The target is the FeS cluster biogenesis domain-containing protein from Paucilactobacillus suebicus.

Target sequence: MVKMKLTVSKEAAKYIENHLNHPNQKLLLSYDDGVGPFSKVGVCSLDTAFQIIAVSKELPTPDYDAKLESNIGEFEYKAYSKAYLGENLRLDLNEKYKTLSLSSEEETLDSSIVLLDLTGNTEEFV

Starting nanobody, numbered sequentially along the chain: QVQLVESGGGLVQAGGSLRLSCAASERISDYYAMGWFRQAPGKEREFVAAIKIVLDSTDYADSVKGRFTISRDNNKNTISLQMNSLKPEDTAVYYCAANRNFFSSIKSEDYDHWGQGTQVTVSS

The predicted pose of the binder on its target:
Amino acid sequence: MVKMKLTVSKEAAKYIENHLNHPNQKLLLSYDDGVGPFSKVGVCSLDTAFQIIAVSKELPTPDYDAKLESNIGEFEYKAYSKAYLGENLRLDLNEKYKTLSLSSEEETLDSSIVLLDLTGNTEEFV
Amino acid sequence: QVQLVESGGGLVQAGGSLRLSCAASERISDYYAMGWFRQAPGKEREFVAAIKIVLDSTDYADSVKGRFTISRDNNKNTISLQMNSLKPEDTAVYYCAANRNFFSSIKSEDYDHWGQGTQVTVSS
Repeated sequence: MVKMKLTVSKEAAKYIENHLNHPNQKLLLSYDDGVGPFSKVGVCSLDTAFQIIAVSKELPTPDYDAKLESNIGEFEYKAYSKAYLGENLRLDLNEKYKTLSLSSEEETLDSSIVLLDLTGNTEEFV
Repeated sequence: QVQLVESGGGLVQAGGSLRLSCAASERISDYYAMGWFRQAPGKEREFVAAIKIVLDSTDYADSVKGRFTISRDNNKNTISLQMNSLKPEDTAVYYCAANRNFFSSIKSEDYDHWGQGTQVTVSS
């Protein structure tokens, strides 16, 4: 049975590494339910809204109960959001606008993913 | 679960060269980083070299810069460590390691998978 997999482009991986350079992080692929300030920003006609969130590796994230393998490591995600994904996902970087996009084989899922670093323990201790 | 098998160790005189290889049972493109660590008797395991697979960039310990070169072989699903100008201080068991954890290539605690090691002995 084919598992879901995310392929992150070299450019996207470099972008993420440059913005999330903290040890002992884990990554969440978080579905935005369409509520709040992000659901209205410029792209509402095109996409399902997702966020990439970095948190401390030790932080319990029980609501993120599914795992997504990728070429840059594992992402945790909420299993119910699987319905909005596909089996072969890509994360790419638009170099001109410096925005991450998530797509499946058939369509763009989110053309401007918000990248959040909530690994406050590292930031709060500086 | 990936298995890593080192090869290429042995006895060599100071000033000589060796090439270590590490064969992976899974595609190396599925890992963020792979690297080499070494441990001499009575000492802690230390970082030698790593390659970030996705980024295609390399890191080296200061003690080996300019002498050692890490590379990957896409056709053989391996990484290699070319060791030139060897010194008696390079004598150690060399371990191949693989890391799926984003953000780290030099800390041993961040590597999830380890080979069993290959002995390198450099005689004076």

All structures and effects on binding here are computed predictions, not measurements.

Design 1 makes Y32W and F103L in the starting nanobody, the first parent. Binder Tyr32 hydrogen-bonds to target Glu17 and rests on Ile72, while binder Phe103 lies against target Glu17, Leu20 and Leu27. The pair is predicted to be harmful and is dropped. No reliable complex emerges; tryptophan may fit poorly where tyrosine's hydroxyl meets Glu17.

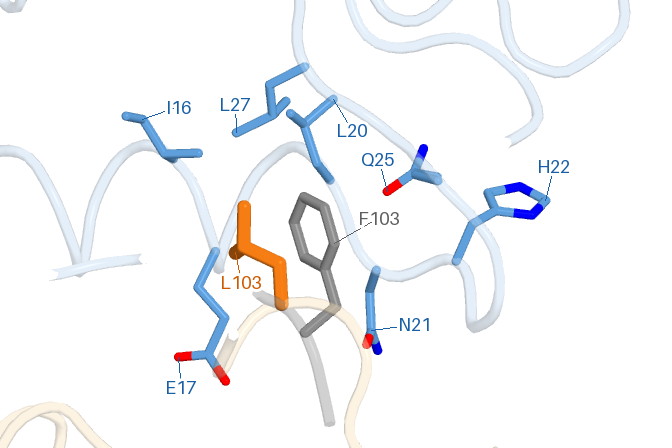
F103L near target Glu17, Leu20 and Leu27, with the old side chain gray, the new one orange and target residues blue. Dashes in these pictures mark polar contacts in a single prediction; the description keeps to bonds found in a majority of the models.

Design 2 combines D56E, N101Q and F102I. The old residues only graze the target: Asp56 at Lys10, Asn101 at Lys57, and Phe102 at Leu27 and Ile72. The changes are predicted to boost binding, making this the parent. Glu56 forms a salt bridge with target Lys10, and Gln101 meets target Gly73 and hydrogen-bonds to the Glu74 backbone. Ile102 nestles against target Ala13, Ile16, Glu17 and Ile72, pairing backbones with Ile72. Its branched side chain may suit this largely nonpolar patch, though no change is isolated.

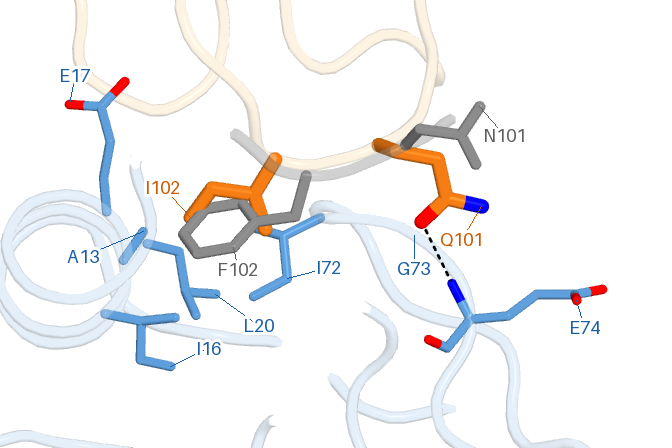
F102I and N101Q with target Ala13, Ile16, Glu17 and Ile72 to Glu74.

Design 3 carries Y31F and R100K. Tyr31 has no lasting contact, and Arg100 shares a backbone hydrogen bond with target Gly73. By the model, this design is more likely to bind, and it becomes the parent. Lys100 keeps that bond, Phe31 brushes target Asn71, and binder Val54 shifts from target Asn71 and Ile72 to Ala13. These contacts do not clearly explain the gain.

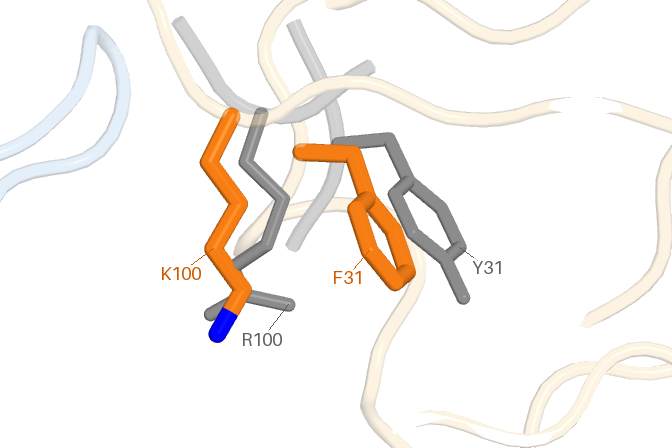
R100K and Y31F, with no target residue close enough to draw.

Design 4 tries V54A and I102L. Val54 touches target Ala13, and Ile102 sits against target Ile16, Glu17 and Ile72. Binding is predicted to diminish sharply, so the parent stays. The model cannot place the binder reliably. Trimming one nonpolar side chain and moving the branch point of another may loosen the fit.

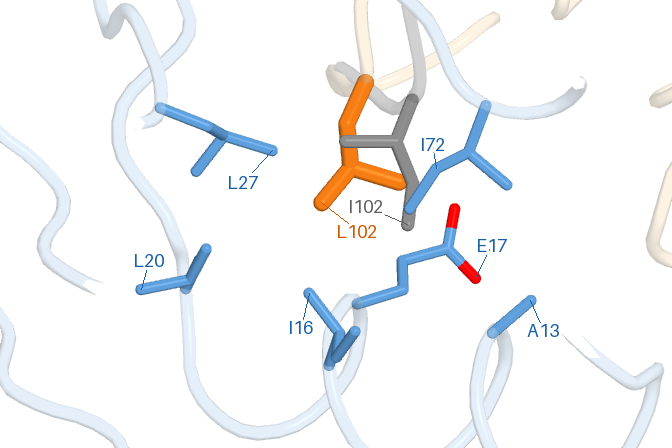
I102L among target Ala13, Ile16, Glu17 and Ile72.

Design 5 makes D110Y, where Asp110 has no stable contact. The change is predicted to be helpful and is kept. Tyr110 hydrogen-bonds to the backbone of target Asn21 and lies against His22 and Pro23. Binder Ser104 also gains contact with target Glu17, and binder Glu109 with target Pro23. The aromatic ring probably covers a loop surface that the short, charged aspartate cannot.

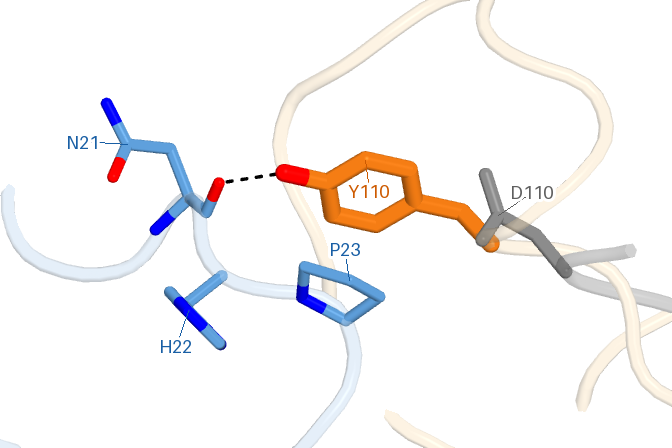
D110Y beside target Asn21, His22 and Pro23.

Design 6 combines L55I, E56D and I102L. Leu55 rests on target Lys10, Ala13 and Lys14, Glu56 pairs with that Lys10, and Ile102 sits between the target's helix and Ile72. This set is predicted to be very harmful and is discarded. Ile55 loses Lys10 and Asp56 hardly reaches it, while Leu102 loses Ala13 but keeps its backbone bond. A looser hold on the helix may be responsible.

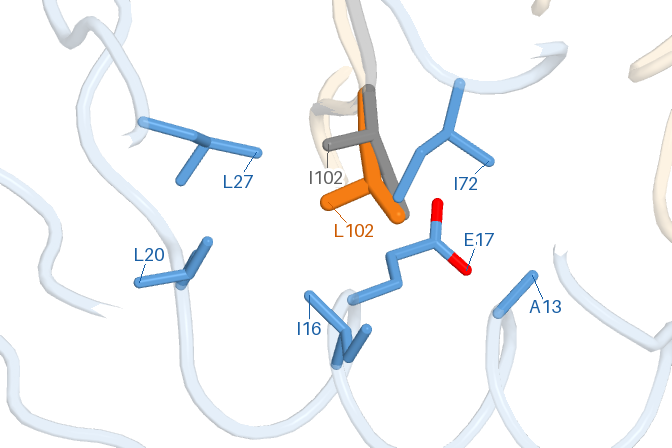
I102L with target Ala13, Ile16, Glu17 and Ile72.

Design 7 makes S29D, where Ser29 skims target Asn71. The change is predicted to be harmless but brings no gain, and the parent stands. Asp29 skims the same residue, suggesting a position too peripheral for charge to matter.

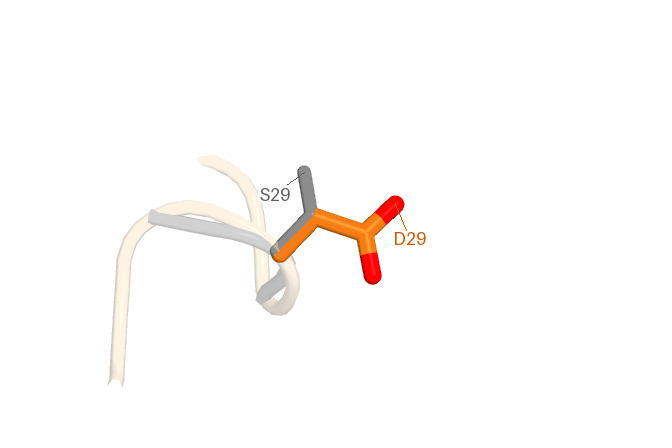
S29D, with no target residue near enough to show.

Design 8 brings together K100R, I102L and Y110V. Lys100 bonds to the backbone of target Gly73, Ile102 fills the patch by target Ile72, and Tyr110 covers target Asn21 to Pro23. The model finds it far less likely to bind, and it is dropped. Arg100 and Leu102 keep their predecessors' contacts, but Val110 reaches only Pro23. Lost loop coverage may contribute, as may leucine's shape, since I102L recurs in large predicted losses.

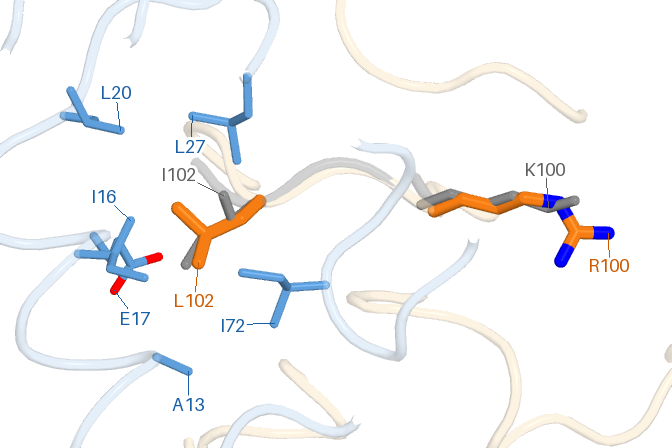
I102L and K100R with target Ala13, Ile16, Glu17 and Ile72.

Design 9 carries S29D, F103S and K107N. Ser29 lightly touches target Asn71, Phe103 now only grazes target Glu17, and Lys107 has no steady partner. Predicted binding is essentially unchanged, so the parent remains. The new residues are just as detached. Binder Ser104, Glu109 and Tyr110 lose some packing, apparently at little cost.

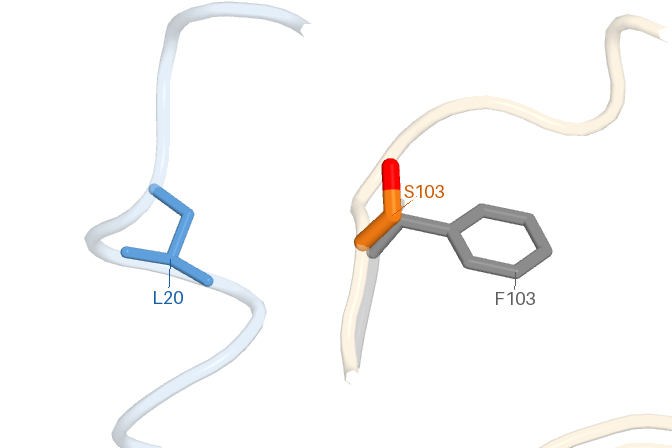
F103S near target Leu20.

Design 10 makes N99R, where Asn99 has no persistent contact. This is predicted to boost binding and is carried forward. Arg99 hydrogen-bonds to the backbone of target Pro23, probably because its long side chain reaches a carbonyl that asparagine cannot. Binder Phe103 settles onto target Asn21 to Pro23, while binder Glu109 and Tyr110 let go of target Pro23 and His22, respectively.

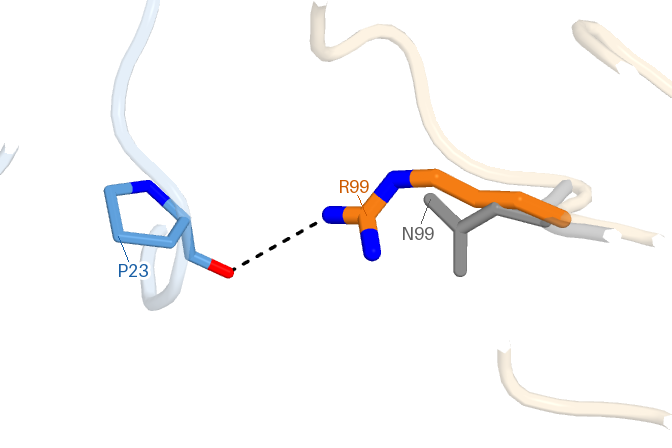
N99R beside target Pro23.

Design 11 tries I102E, replacing the side chain that meets target Ile16, Glu17 and Ile72. The change is predicted to be severely harmful and is not kept. No dependable binding arrangement appears. A carboxylate is probably costly to bury among nonpolar groups, especially next to the acidic Glu17.

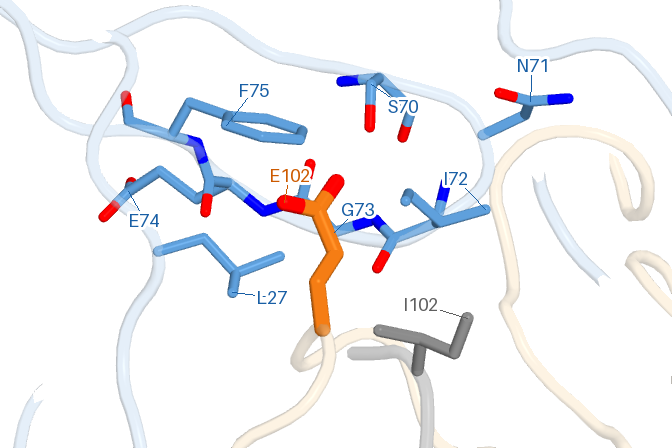
I102E laid onto the parent's pose, near target Leu27 and Ser70 to Phe75.

Design 12 makes E56D alone, at the salt bridge between binder Glu56 and target Lys10. By the model, it is about as likely to bind as the parent, which stays. The shorter Asp56 has no steady contact, so this bridge seems dispensable, perhaps because water competes for both charges.

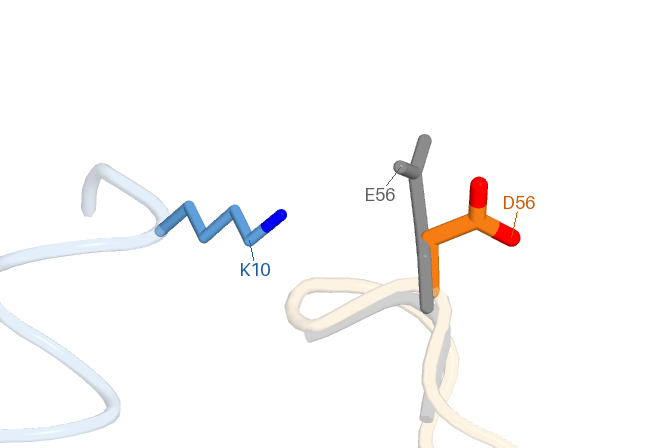
E56D with target Lys10.

Design 13 combines S29G, Y32N and Y110H. Ser29 brushes target Asn71, Tyr32 links target Glu17 and Ile72, and Tyr110 rests on target Pro23. The changes are predicted to diminish binding greatly and are dropped. The complex is too uncertain to assign contacts, and losing either tyrosine could be the cause.

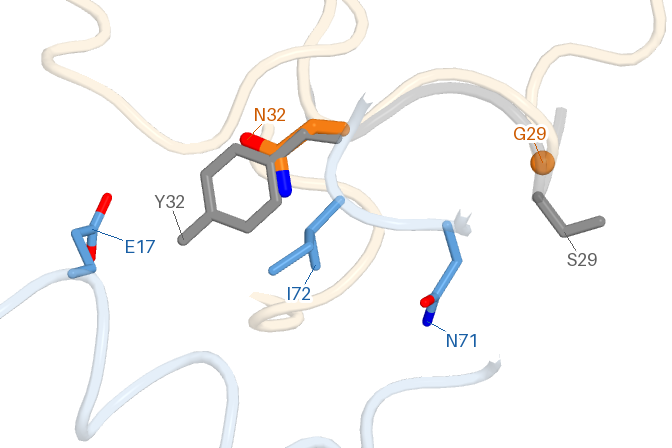
Y32N and S29G near target Glu17, Asn71 and Ile72.

Design 14 carries Y32N, F103D and S104K. Tyr32 contacts target Glu17 and Ile72, Phe103 covers target Asn21 to Pro23, and Ser104 touches target Glu17 and makes a backbone hydrogen bond to Asn21. The set is predicted to be harmful, leaving the parent in place. Asp103 bonds to the target backbone at Asn24, and Lys104 at Asn18 and Leu20. However, Asn32 loses Glu17 and binder Ile102 loses target Ile16, which may outweigh the new bonds.

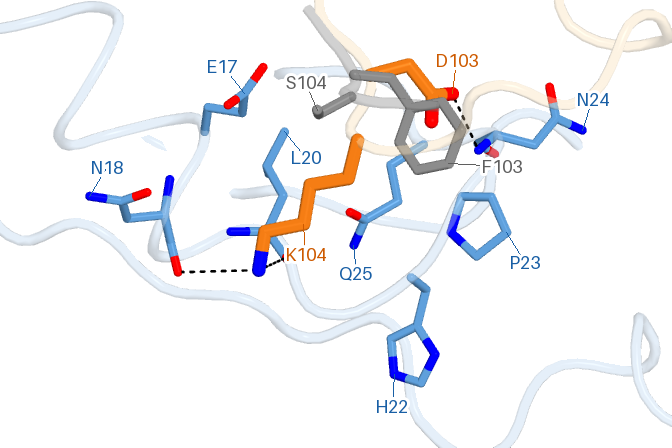
F103D and S104K with target Glu17, Asn18, Leu20 and Asn24.

Design 15 makes Y32N, I102P and F103L. Tyr32 and Ile102 both meet target Glu17 and Ile72, and Phe103 lies along target Asn21 to Pro23. Binding is much less likely, by the model, and the design is set aside. No trustworthy pose results. Proline lacks an amide hydrogen and may disrupt backbone pairing with Ile72, compounding the loss of tyrosine.

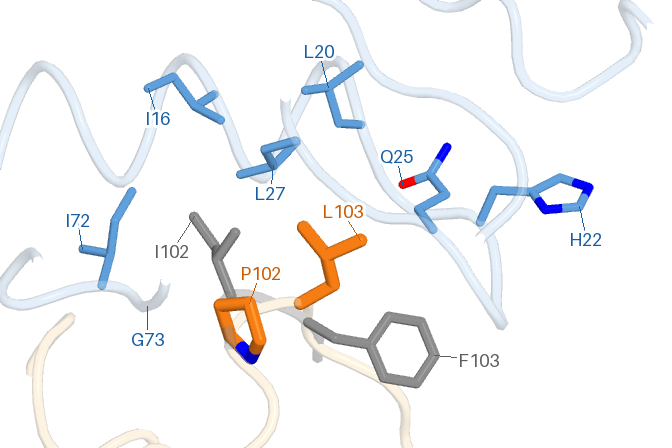
F103L and I102P near target Ile16, Leu20, His22 and Ile72.

Design 16 tries R99G, where Arg99 bonds to the backbone of target Pro23. Binding is predicted to diminish steeply, so arginine stays. Gly99 has no stable contact, and binder Phe103 and Ser104 lose their hold on target Asn21. Besides removing the bond, glycine may make the binder's CDR3 loop too flexible.

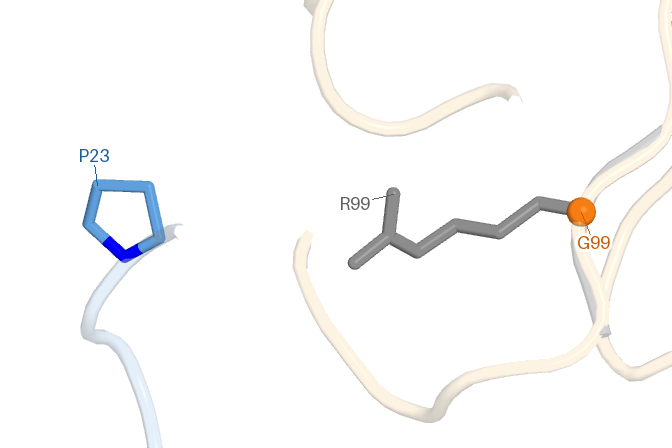
R99G beside target Pro23.

Design 17 makes Y32L, where Tyr32 hydrogen-bonds to target Glu17 and leans on Ile72. This single change is predicted to be highly harmful and is discarded. The model finds no convincing placement. Leucine is nonpolar but offers neither a flat ring nor a hydroxyl, and the site probably favors having both.

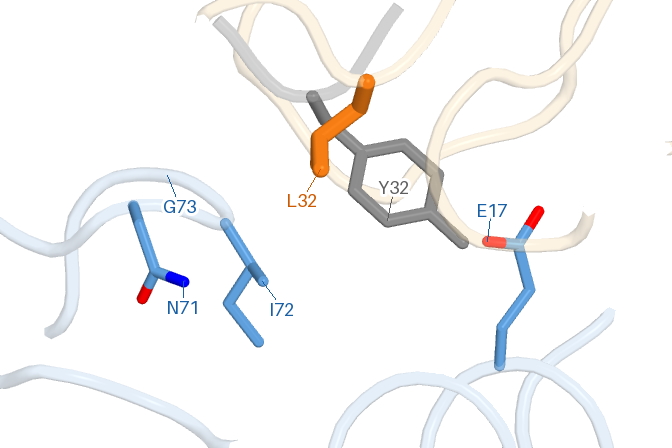
Y32L with target Glu17, Asn71, Ile72 and Gly73.

Design 18 makes F103G, where Phe103 covers target Asn21, His22 and Pro23. The change is predicted to be harmless, without a gain, and the parent is retained. Gly103 only grazes target Glu17, while binder Tyr110 picks up target Asn24. As with serine here, the ring appears to be dispensable.

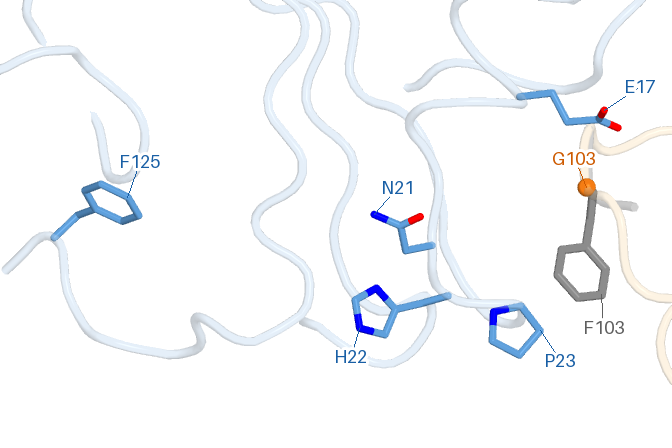
F103G near target Glu17, Asn21, His22 and Pro23.

The best overall is design 10, carrying Y31F, D56E, N99R, R100K, N101Q, F102I and D110Y. By the model, it is far more likely to bind than the starting nanobody, and its interface is confidently predicted.

Final sequence: QVQLVESGGGLVQAGGSLRLSCAASERISDFYAMGWFRQAPGKEREFVAAIKIVLESTDYADSVKGRFTISRDNNKNTISLQMNSLKPEDTAVYYCAARKQIFSSIKSEYYDHWGQGTQVTVSS

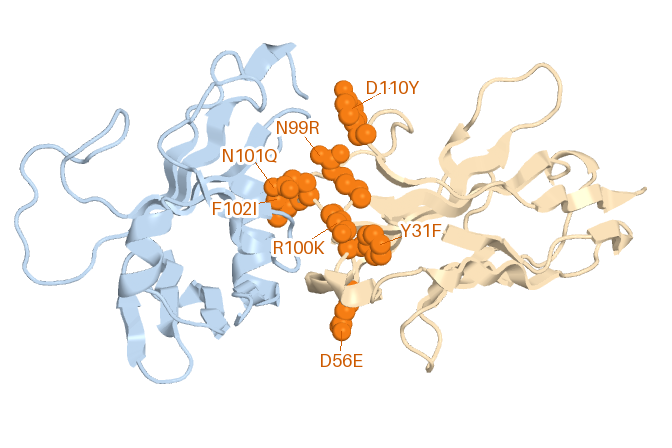
The final complex, with the target pale blue, the binder pale orange and side chains that differ from the start as orange spheres.

The predictions favor a binder that spans the target's helix around Glu17 and its loop at Ile72. On the binder, that means tyrosine at 32, for packing and a hydrogen bond, and isoleucine at 102, with positions 100 to 102 bonding to the target backbone from Ile72 to Glu74. Binder Lys52 pairs with target Glu17, though it is never varied, and the nonpolar binder residues Val54 and Leu55 rest on the helix. At the target's Asn21 to Pro23 loop, single changes support a long hydrogen-bond donor, arginine, at binder position 99 and an aromatic tyrosine at 110.

Binder positions 29, 56, 103 and 107 appear tolerant, so a visible contact is not always an important one. The predictions disfavor an acidic residue at 102, glycine at 99 and every replacement tried for Tyr32. Leucine and proline at 102 also look unfavorable, although they appear only alongside other changes.